The target is competence protein ComFB from Eubacteriales.

Target sequence: MNKILHNLMEDLVIKQIDHIVDSFNCCKCEQCRLDIASYALNRLPAKYVVTTQGELITRLDSLDLQFETNVTTAITQGIILVGNNPRHEEFDN

Starting nanobody (VHH), numbered sequentially along the chain: QGQLVESGGGLVQPGGSLRLSCADAGSNFGLHVTAWYRQAPGKERELVARIMFKDSTGYADFVKGRFTISRDNAKSTLYLQMNSLKPEDTAMYYCARLVISGFGNVDYWGQGTRVTVSA

Nothing here was measured: all structures and effects on binding are computational predictions.

## Trial 1: L31T/V33H

L31T/V33H changes two CDR1 residues. Leu31 lightly touches the target's Thr76 and Ile80, while Val33 grazes its Thr69, Thr73 and Thr76.

For this mutant, predicted target binding is greatly diminished. The complex cannot be modelled with confidence, so there are no new contacts to read. Both mutations make a hydrophobic side chain more polar, and histidine adds bulk, so either could be responsible. The starting design remains the parent, the best design so far, on which the next trial is built.

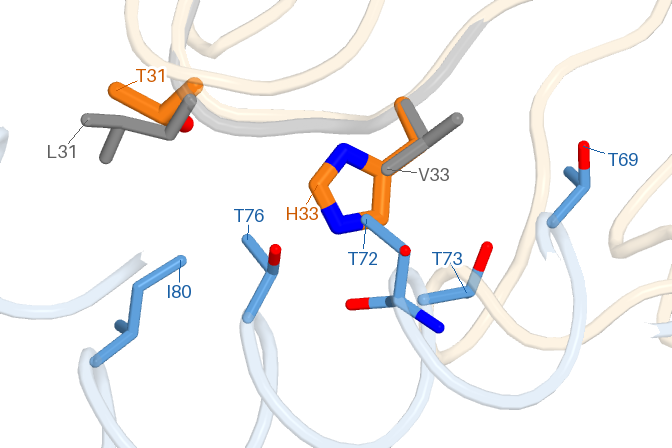
L31T/V33H laid onto the parent's pose near target Thr69, Thr72, Thr73, Thr76 and Ile80, with old side chains gray, new ones orange and target residues blue. The close-ups each come from a single predicted structure, whose polar contacts are dashed; the text follows the consensus of the predictions, so the two can differ.

## Trial 2: I100Y

Ile100 in CDR3 rests against target Arg43, Asn70, Thr73 and Ala74, and its backbone hydrogen-bonds to Gln77. Introduce I100Y and what you get is no real shift in predicted binding.

The binder settles differently, with Tyr100 against target Thr73, Thr76 and Gln77. Its Arg50 gains a hydrogen bond to target Thr69, and its Phe103 meets target Arg43 and Leu44. In exchange, binder Leu47 leaves Thr69, and binder Asn105 loses its hydrogen bond to Asn70. Gains and losses seem to cancel, and the parent keeps Ile100.

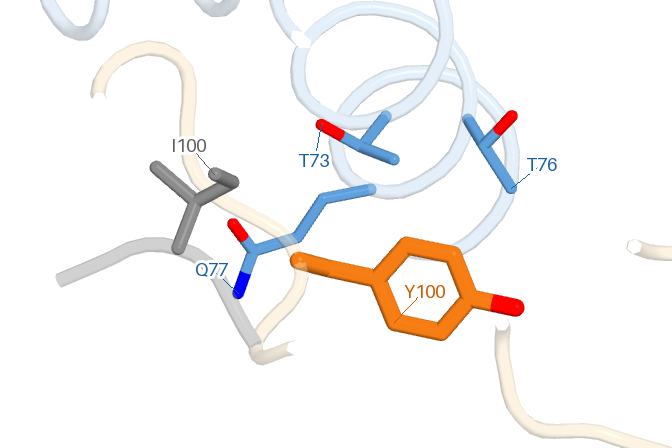
I100Y with target Thr73, Thr76 and Gln77, the parent laid onto the new pose.

## Trial 3: L98Y

L98Y puts an aromatic ring in place of CDR3's Leu98, which lies against target Thr73. Taken on its own, it appears to disfavor binding in the prediction. No reliable pose emerges, but a rigid ring with a polar tip may fit this spot less well than leucine does. Leu98 stays.

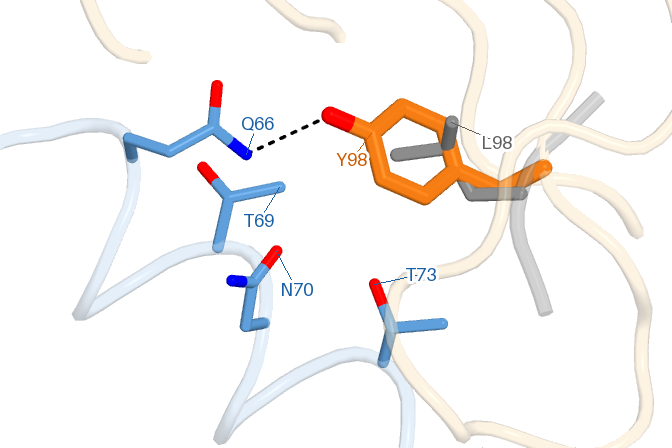
L98Y with target Gln66, Thr69, Asn70 and Thr73.

## Trial 4: V99N

Val99 in CDR3 leans on target Gln77, and V99N replaces it with a small polar amide. The mutant's computed binding is diminished, and its placement is uncertain. Asparagine could in principle hydrogen-bond to glutamine, but that possibility apparently does not repay the loss of valine's nonpolar contact. The mutation is dropped.

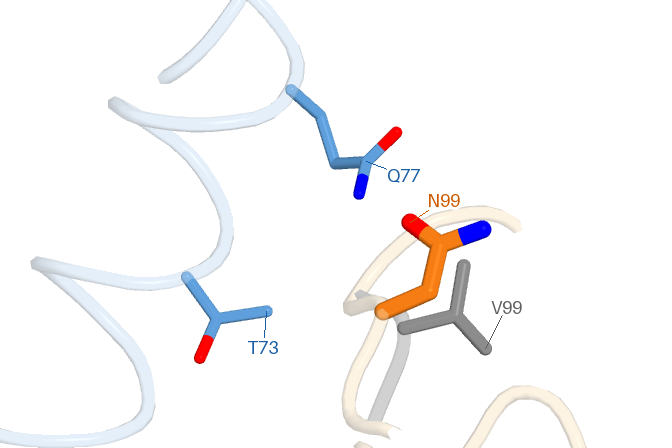
V99N with target Thr73 and Gln77.

## Trial 5: S101T

Ser101 in CDR3 has no lasting contact with the target. Introduce S101T, which adds a methyl group, and predicted binding stays about the same. Thr101 just brushes target Arg43, probably too lightly to matter, and the parent retains serine.

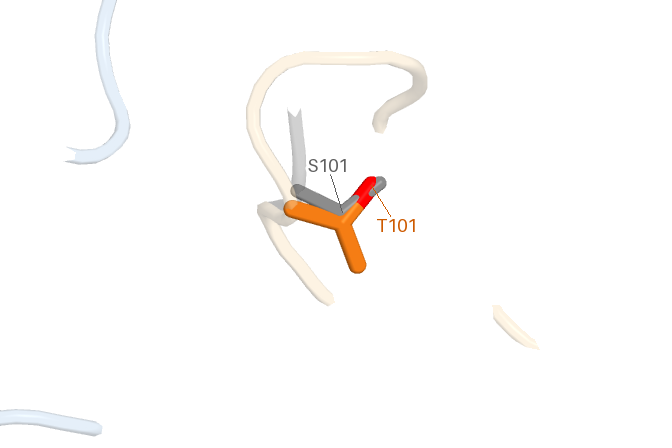
S101T, with no target residue close enough to be drawn.

## Trial 6: S101Y

S101Y gives the same binder position, where serine makes no steady contact, a much larger side chain. By itself, it appears to disfavor modelled binding strongly, and no dependable pose is found. Since threonine is tolerated, the likely trouble is size: the ring may crowd the target or distort CDR3. A residue without contacts does not always have room to grow, and Ser101 stays.

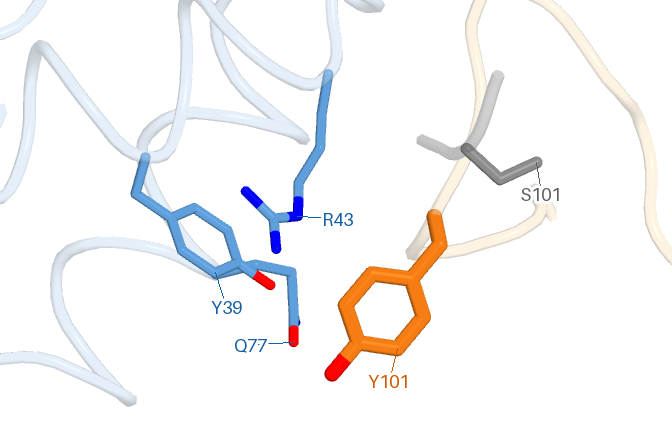
S101Y with target Tyr39, Arg43 and Gln77.

## Trial 7: V99Q

V99Q swaps the binder's compact Val99, next to target Gln77, for a long, flexible amide. In this mutant, predicted binding is diminished, with no trustworthy structure to inspect. Reaching further than asparagine does not restore the parent's performance, which suggests that valine's shape or nonpolar surface is what is missed. The parent is unchanged.

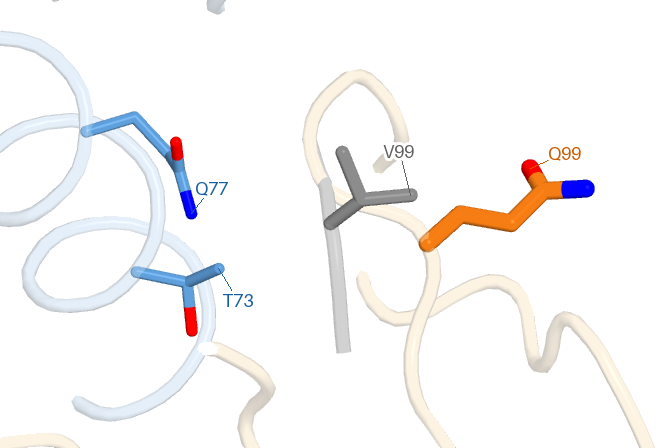
V99Q with target Thr73 and Gln77.

## Trial 8: V99S

Serine offers a small hydroxyl-bearing side chain where the binder's Val99 meets target Gln77. Introduce V99S and the result is a decline in computed binding. The pose is unresolved, but excess bulk can hardly be the cause. As with the amides, lost packing is a plausible one, and the parent keeps valine.

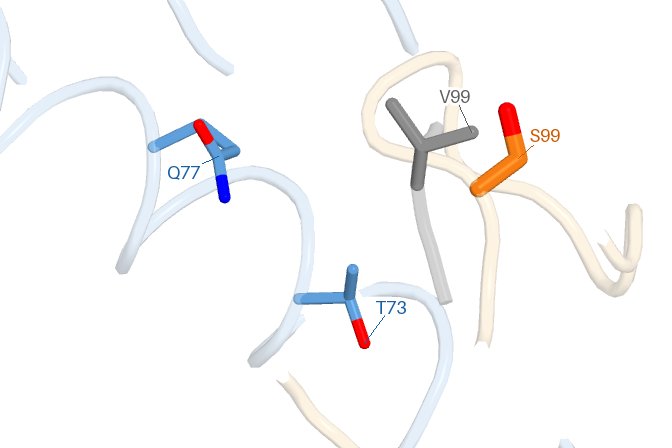
V99S with target Thr73 and Gln77.

## Trial 9: V99G

V99G removes altogether the binder side chain that rests on target Gln77. Taken alone, it is predicted to disfavor binding, and it is set aside. There is no clear pose to interpret. Glycine adds no polar side chain, so the common thread appears to be the loss of valine itself, perhaps compounded here by a looser loop.

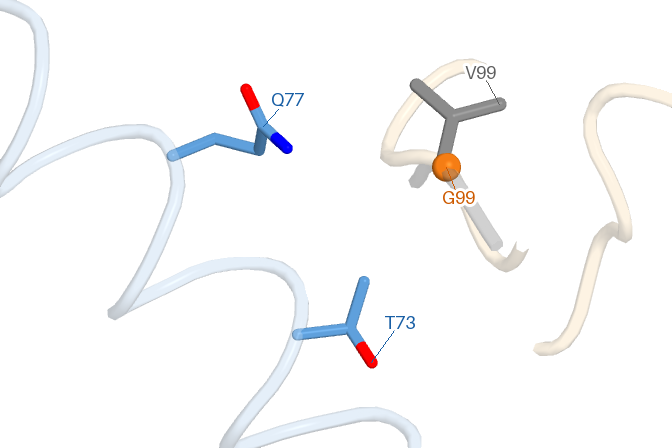
V99G with target Thr73 and Gln77.

## Trial 10: V33T

Val33 in CDR1 skims target Thr69, Thr73 and Thr76. V33T keeps its branched shape but turns a methyl into a hydroxyl.

The mutant's predicted binding is sharply diminished, and it cannot be placed reliably on the target. With size nearly constant, polarity is the likely cause: the hydroxyl may have to shed water without finding a partner. Histidine could have met a similar problem in trial 1. Val33 stays.

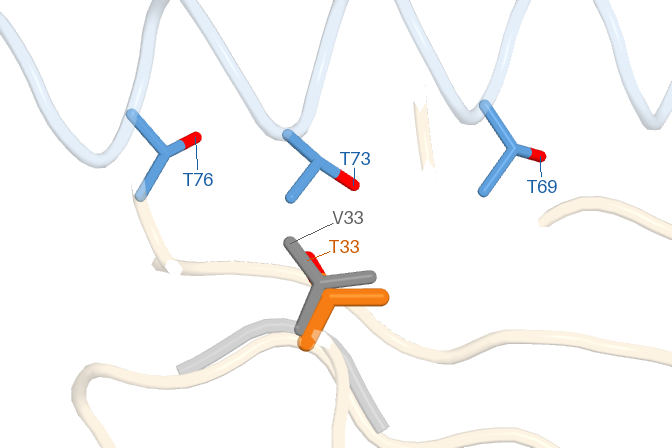
V33T laid onto the parent's pose, with target Thr69, Thr73 and Thr76.

## Trial 11: G58E

Gly58 in CDR2 makes glancing contact with target Leu65. Introduce G58E and you get a steep decline in predicted binding. No convincing complex is modelled. Glutamate may lack room where glycine fits, or its charge may sit badly near the target's Leu65 and Glu68. The parent keeps glycine.

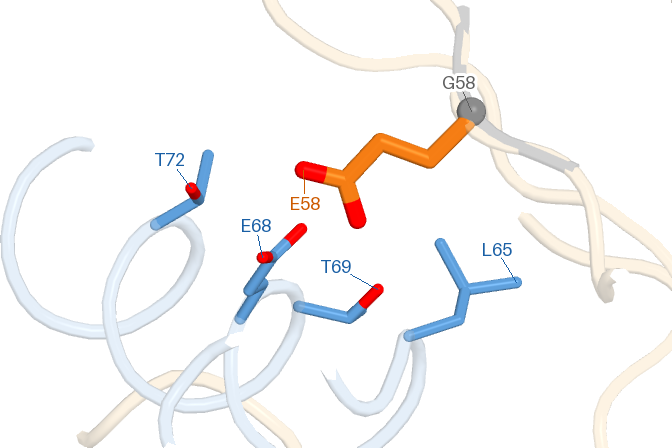
G58E laid onto the parent's pose, with target Leu65, Glu68, Thr69 and Thr72.

## Trial 12: V99I

V99I adds one carbon to the binder's Val99, which sits against target Gln77. On its own, it appears to be binding-neutral in the prediction. Ile99 lightly touches target Thr73 and Gln77. Unlike the earlier replacements, isoleucine is hydrophobic and branches next to the backbone as valine does, which this parent seems to prefer. With no clear gain, it is not adopted.

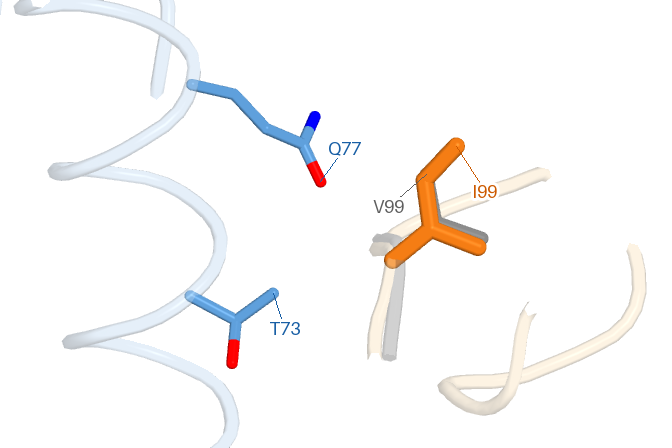
V99I with target Thr73 and Gln77.

## Trial 13: F53G/V99S

F53G/V99S trims two loops at once. Phe53 in CDR2 lies against target Ser23 and Phe24, and Val99 in CDR3 against target Gln77. For this double mutant, predicted target binding is enhanced, and it becomes the parent.

Gly53 only grazes Ser23 and Phe24, and Ser99 only grazes target Thr73. Their neighbors change more. Binder Met52 now meets Phe24, binder Lys54 forms a backbone-to-backbone hydrogen bond with Ser23, and binder Asp55 also hydrogen-bonds to Ser23. Meanwhile, Ile100 in CDR3 loses its packing with target Arg43, Asn70 and Ala74.

Because V99S alone was unfavorable, the gain seems to depend on F53G, although that mutation is not tested by itself. Removing the ring may let the CDR2 backbone approach closely enough to bond.

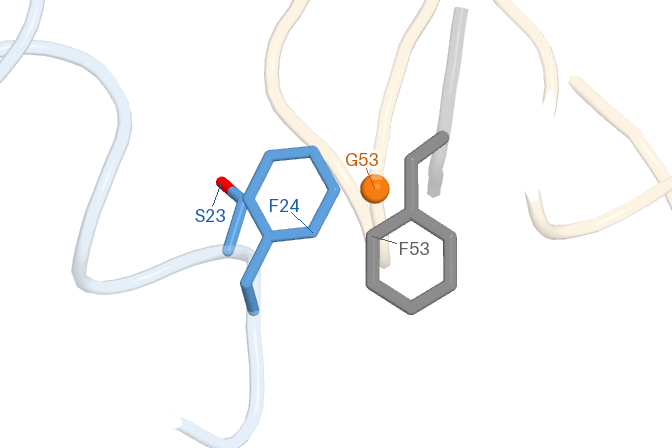
F53G with target Ser23 and Phe24.

## Trial 14: L98K

In this parent, Leu98 makes only faint contact with target Thr69 and Thr73, and lysine would bring a positive charge there. Introduce L98K and what follows is a decline in modelled binding.

Lys98 hydrogen-bonds to target Asn70, while binder Phe103 loses contact with target Val71. The new bond may not cover the cost of drawing a charge out of water. Together with L98Y, this points to a preference for a medium-sized aliphatic residue, and Leu98 stays.

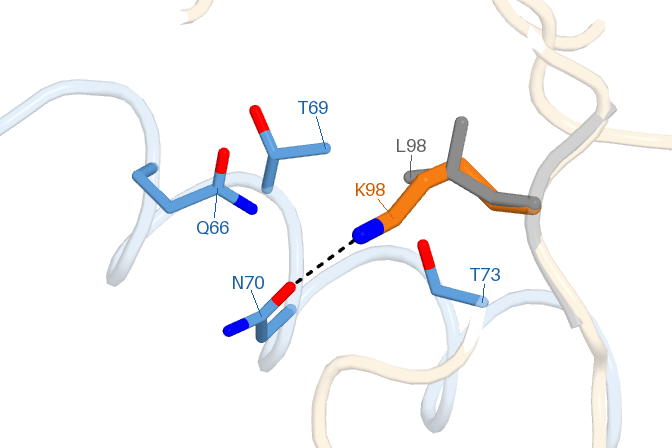
L98K with target Gln66, Thr69, Asn70 and Thr73.

## Trial 15: M52A

M52A shortens CDR2's Met52, which nestles among target Ile20, Phe24, Thr72 and Thr76. Taken on its own, it appears to favor binding in the prediction, and it is carried forward.

Ala52 lightly touches target Ser23, Phe24, Thr72 and Thr76. Binder Leu98 now sits firmly against target Thr73, while binder Phe103 leaves target Val71. The thinner contacts at position 52 do not explain the gain. One possibility is that methionine's bulk kept the rest of the binder from settling against the helix.

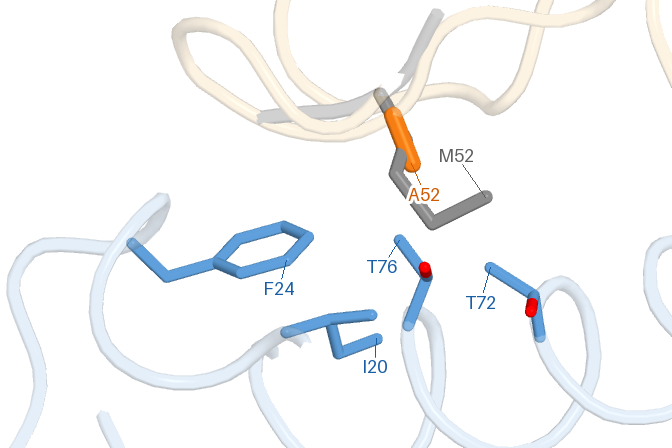
M52A with target Ile20, Phe24, Thr72 and Thr76.

## Trial 16: G104H

G104H adds an imidazole side chain at Gly104 in CDR3, which just reaches target Asn70. The mutant's computed binding is enhanced, making it the new parent.

His104 itself has no stable target contact. Elsewhere in the loop, Ser99 gains a hydrogen bond to target Gln77, and Ile100 trades packing against Gln77 for target Arg43 and Asn70. Binder Phe103 moves off target Leu44 and Pro45. The benefit looks indirect: replacing a flexible glycine may bias CDR3 toward a shape that presents its other residues better.

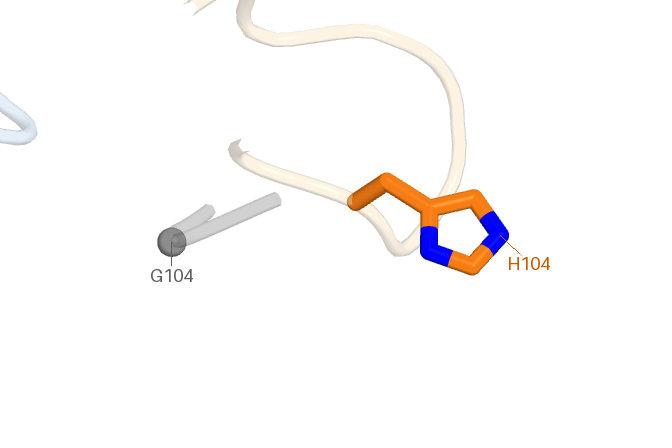
G104H, the earlier binder laid onto the new pose, with no target residue close enough to be drawn.

## Trial 17: L31I

Leu31 in CDR1 now rests on target Ile80. Introduce L31I, which moves the side chain's branch point, and there is no appreciable shift in predicted binding. Ile31 keeps the same contact, suggesting that hydrophobic character matters more here than exact shape. The parent retains leucine.

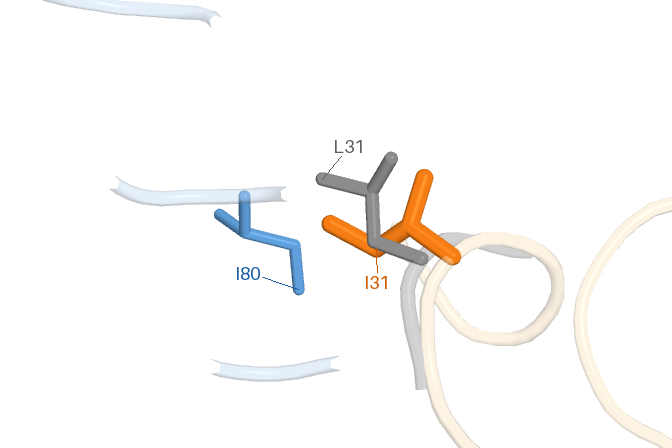
L31I with target Ile80.

## Trial 18: R50V/L98Y

R50V/L98Y alters both CDR2 and CDR3. Binder Arg50 forms a salt bridge with target Glu68 and lies along Thr69, while binder Leu98 presses on target Thr73.

Taken as a pair, the mutations appear to disfavor predicted binding strongly, and neither is kept. No reliable pose is obtained. Valine cannot form the salt bridge, and L98Y was unfavorable in an earlier parent, so both may contribute, though their shares cannot be separated.

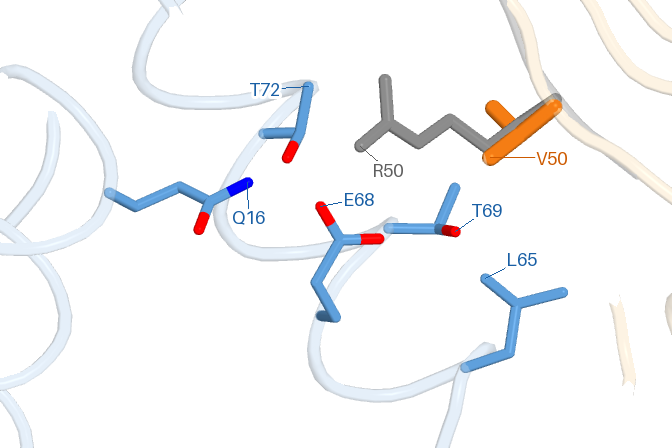
R50V laid onto the parent's pose, with target Gln16, Leu65, Glu68, Thr69 and Thr72.

## What the predictions favor

The best design overall carries M52A/F53G/V99S/G104H. Its predicted binding is far better than that of the starting design, and its interface is modelled with moderate confidence.

Final sequence: QGQLVESGGGLVQPGGSLRLSCADAGSNFGLHVTAWYRQAPGKERELVARIAGKDSTGYADFVKGRFTISRDNAKSTLYLQMNSLKPEDTAMYYCARLSISGFHNVDYWGQGTRVTVSA

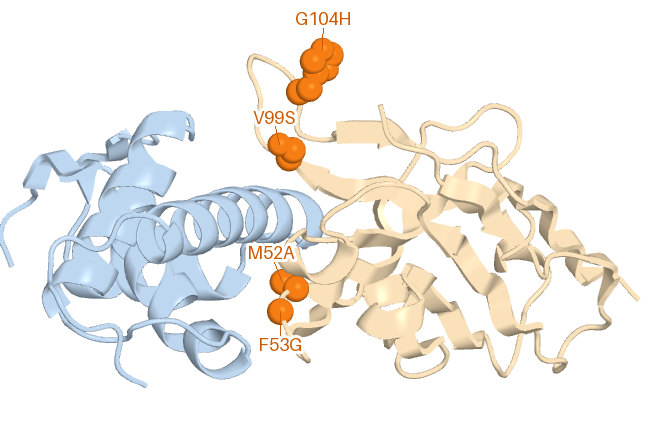
The whole final complex, with the target pale blue, the binder pale orange and the side chains that differ from the start as orange spheres.

The predictions favor a binder that covers the target's helical stretch from Leu65 to Ile80 with moderately sized aliphatic side chains. Binder Val33 lies on Thr72, Thr73 and Thr76, binder Leu98 on Thr73, and binder Leu31 (or isoleucine) on Ile80. Framework Leu47 covers target Leu65, Gln66 and Thr69, while CDR3's Ile100 spans target Arg43, Asn70, Thr73 and Ala74. The threonine-rich surface seems to act as a nonpolar patch despite its hydroxyls.

Polar contacts surround this patch. Naming the binder first, Arg50 forms a salt bridge with Glu68, and hydrogen bonds join Tyr37 to Gln66, Asn105 to Asn70, and both Ser99 and the Ile100 backbone to Gln77. Most of these are seen in the model without being tested individually.

Near target Ile20, Ser23 and Phe24, the predictions favor small residues at binder positions 52 and 53, with binder Lys54 and Asp55 bonding to Ser23 and binder Ser56 resting on Ile20. In CDR3 they prefer histidine to glycine at 104, probably for loop shape. Position 99 depends on context: valine or isoleucine suits the starting design, while serine is accommodated alongside F53G.

The changes predicted to be worth avoiding are polarity at binder position 33, glutamate at 58, tyrosine or lysine at 98 and tyrosine at 101. Removing Arg50 is probably unwise as well, though that evidence comes only from a double mutant.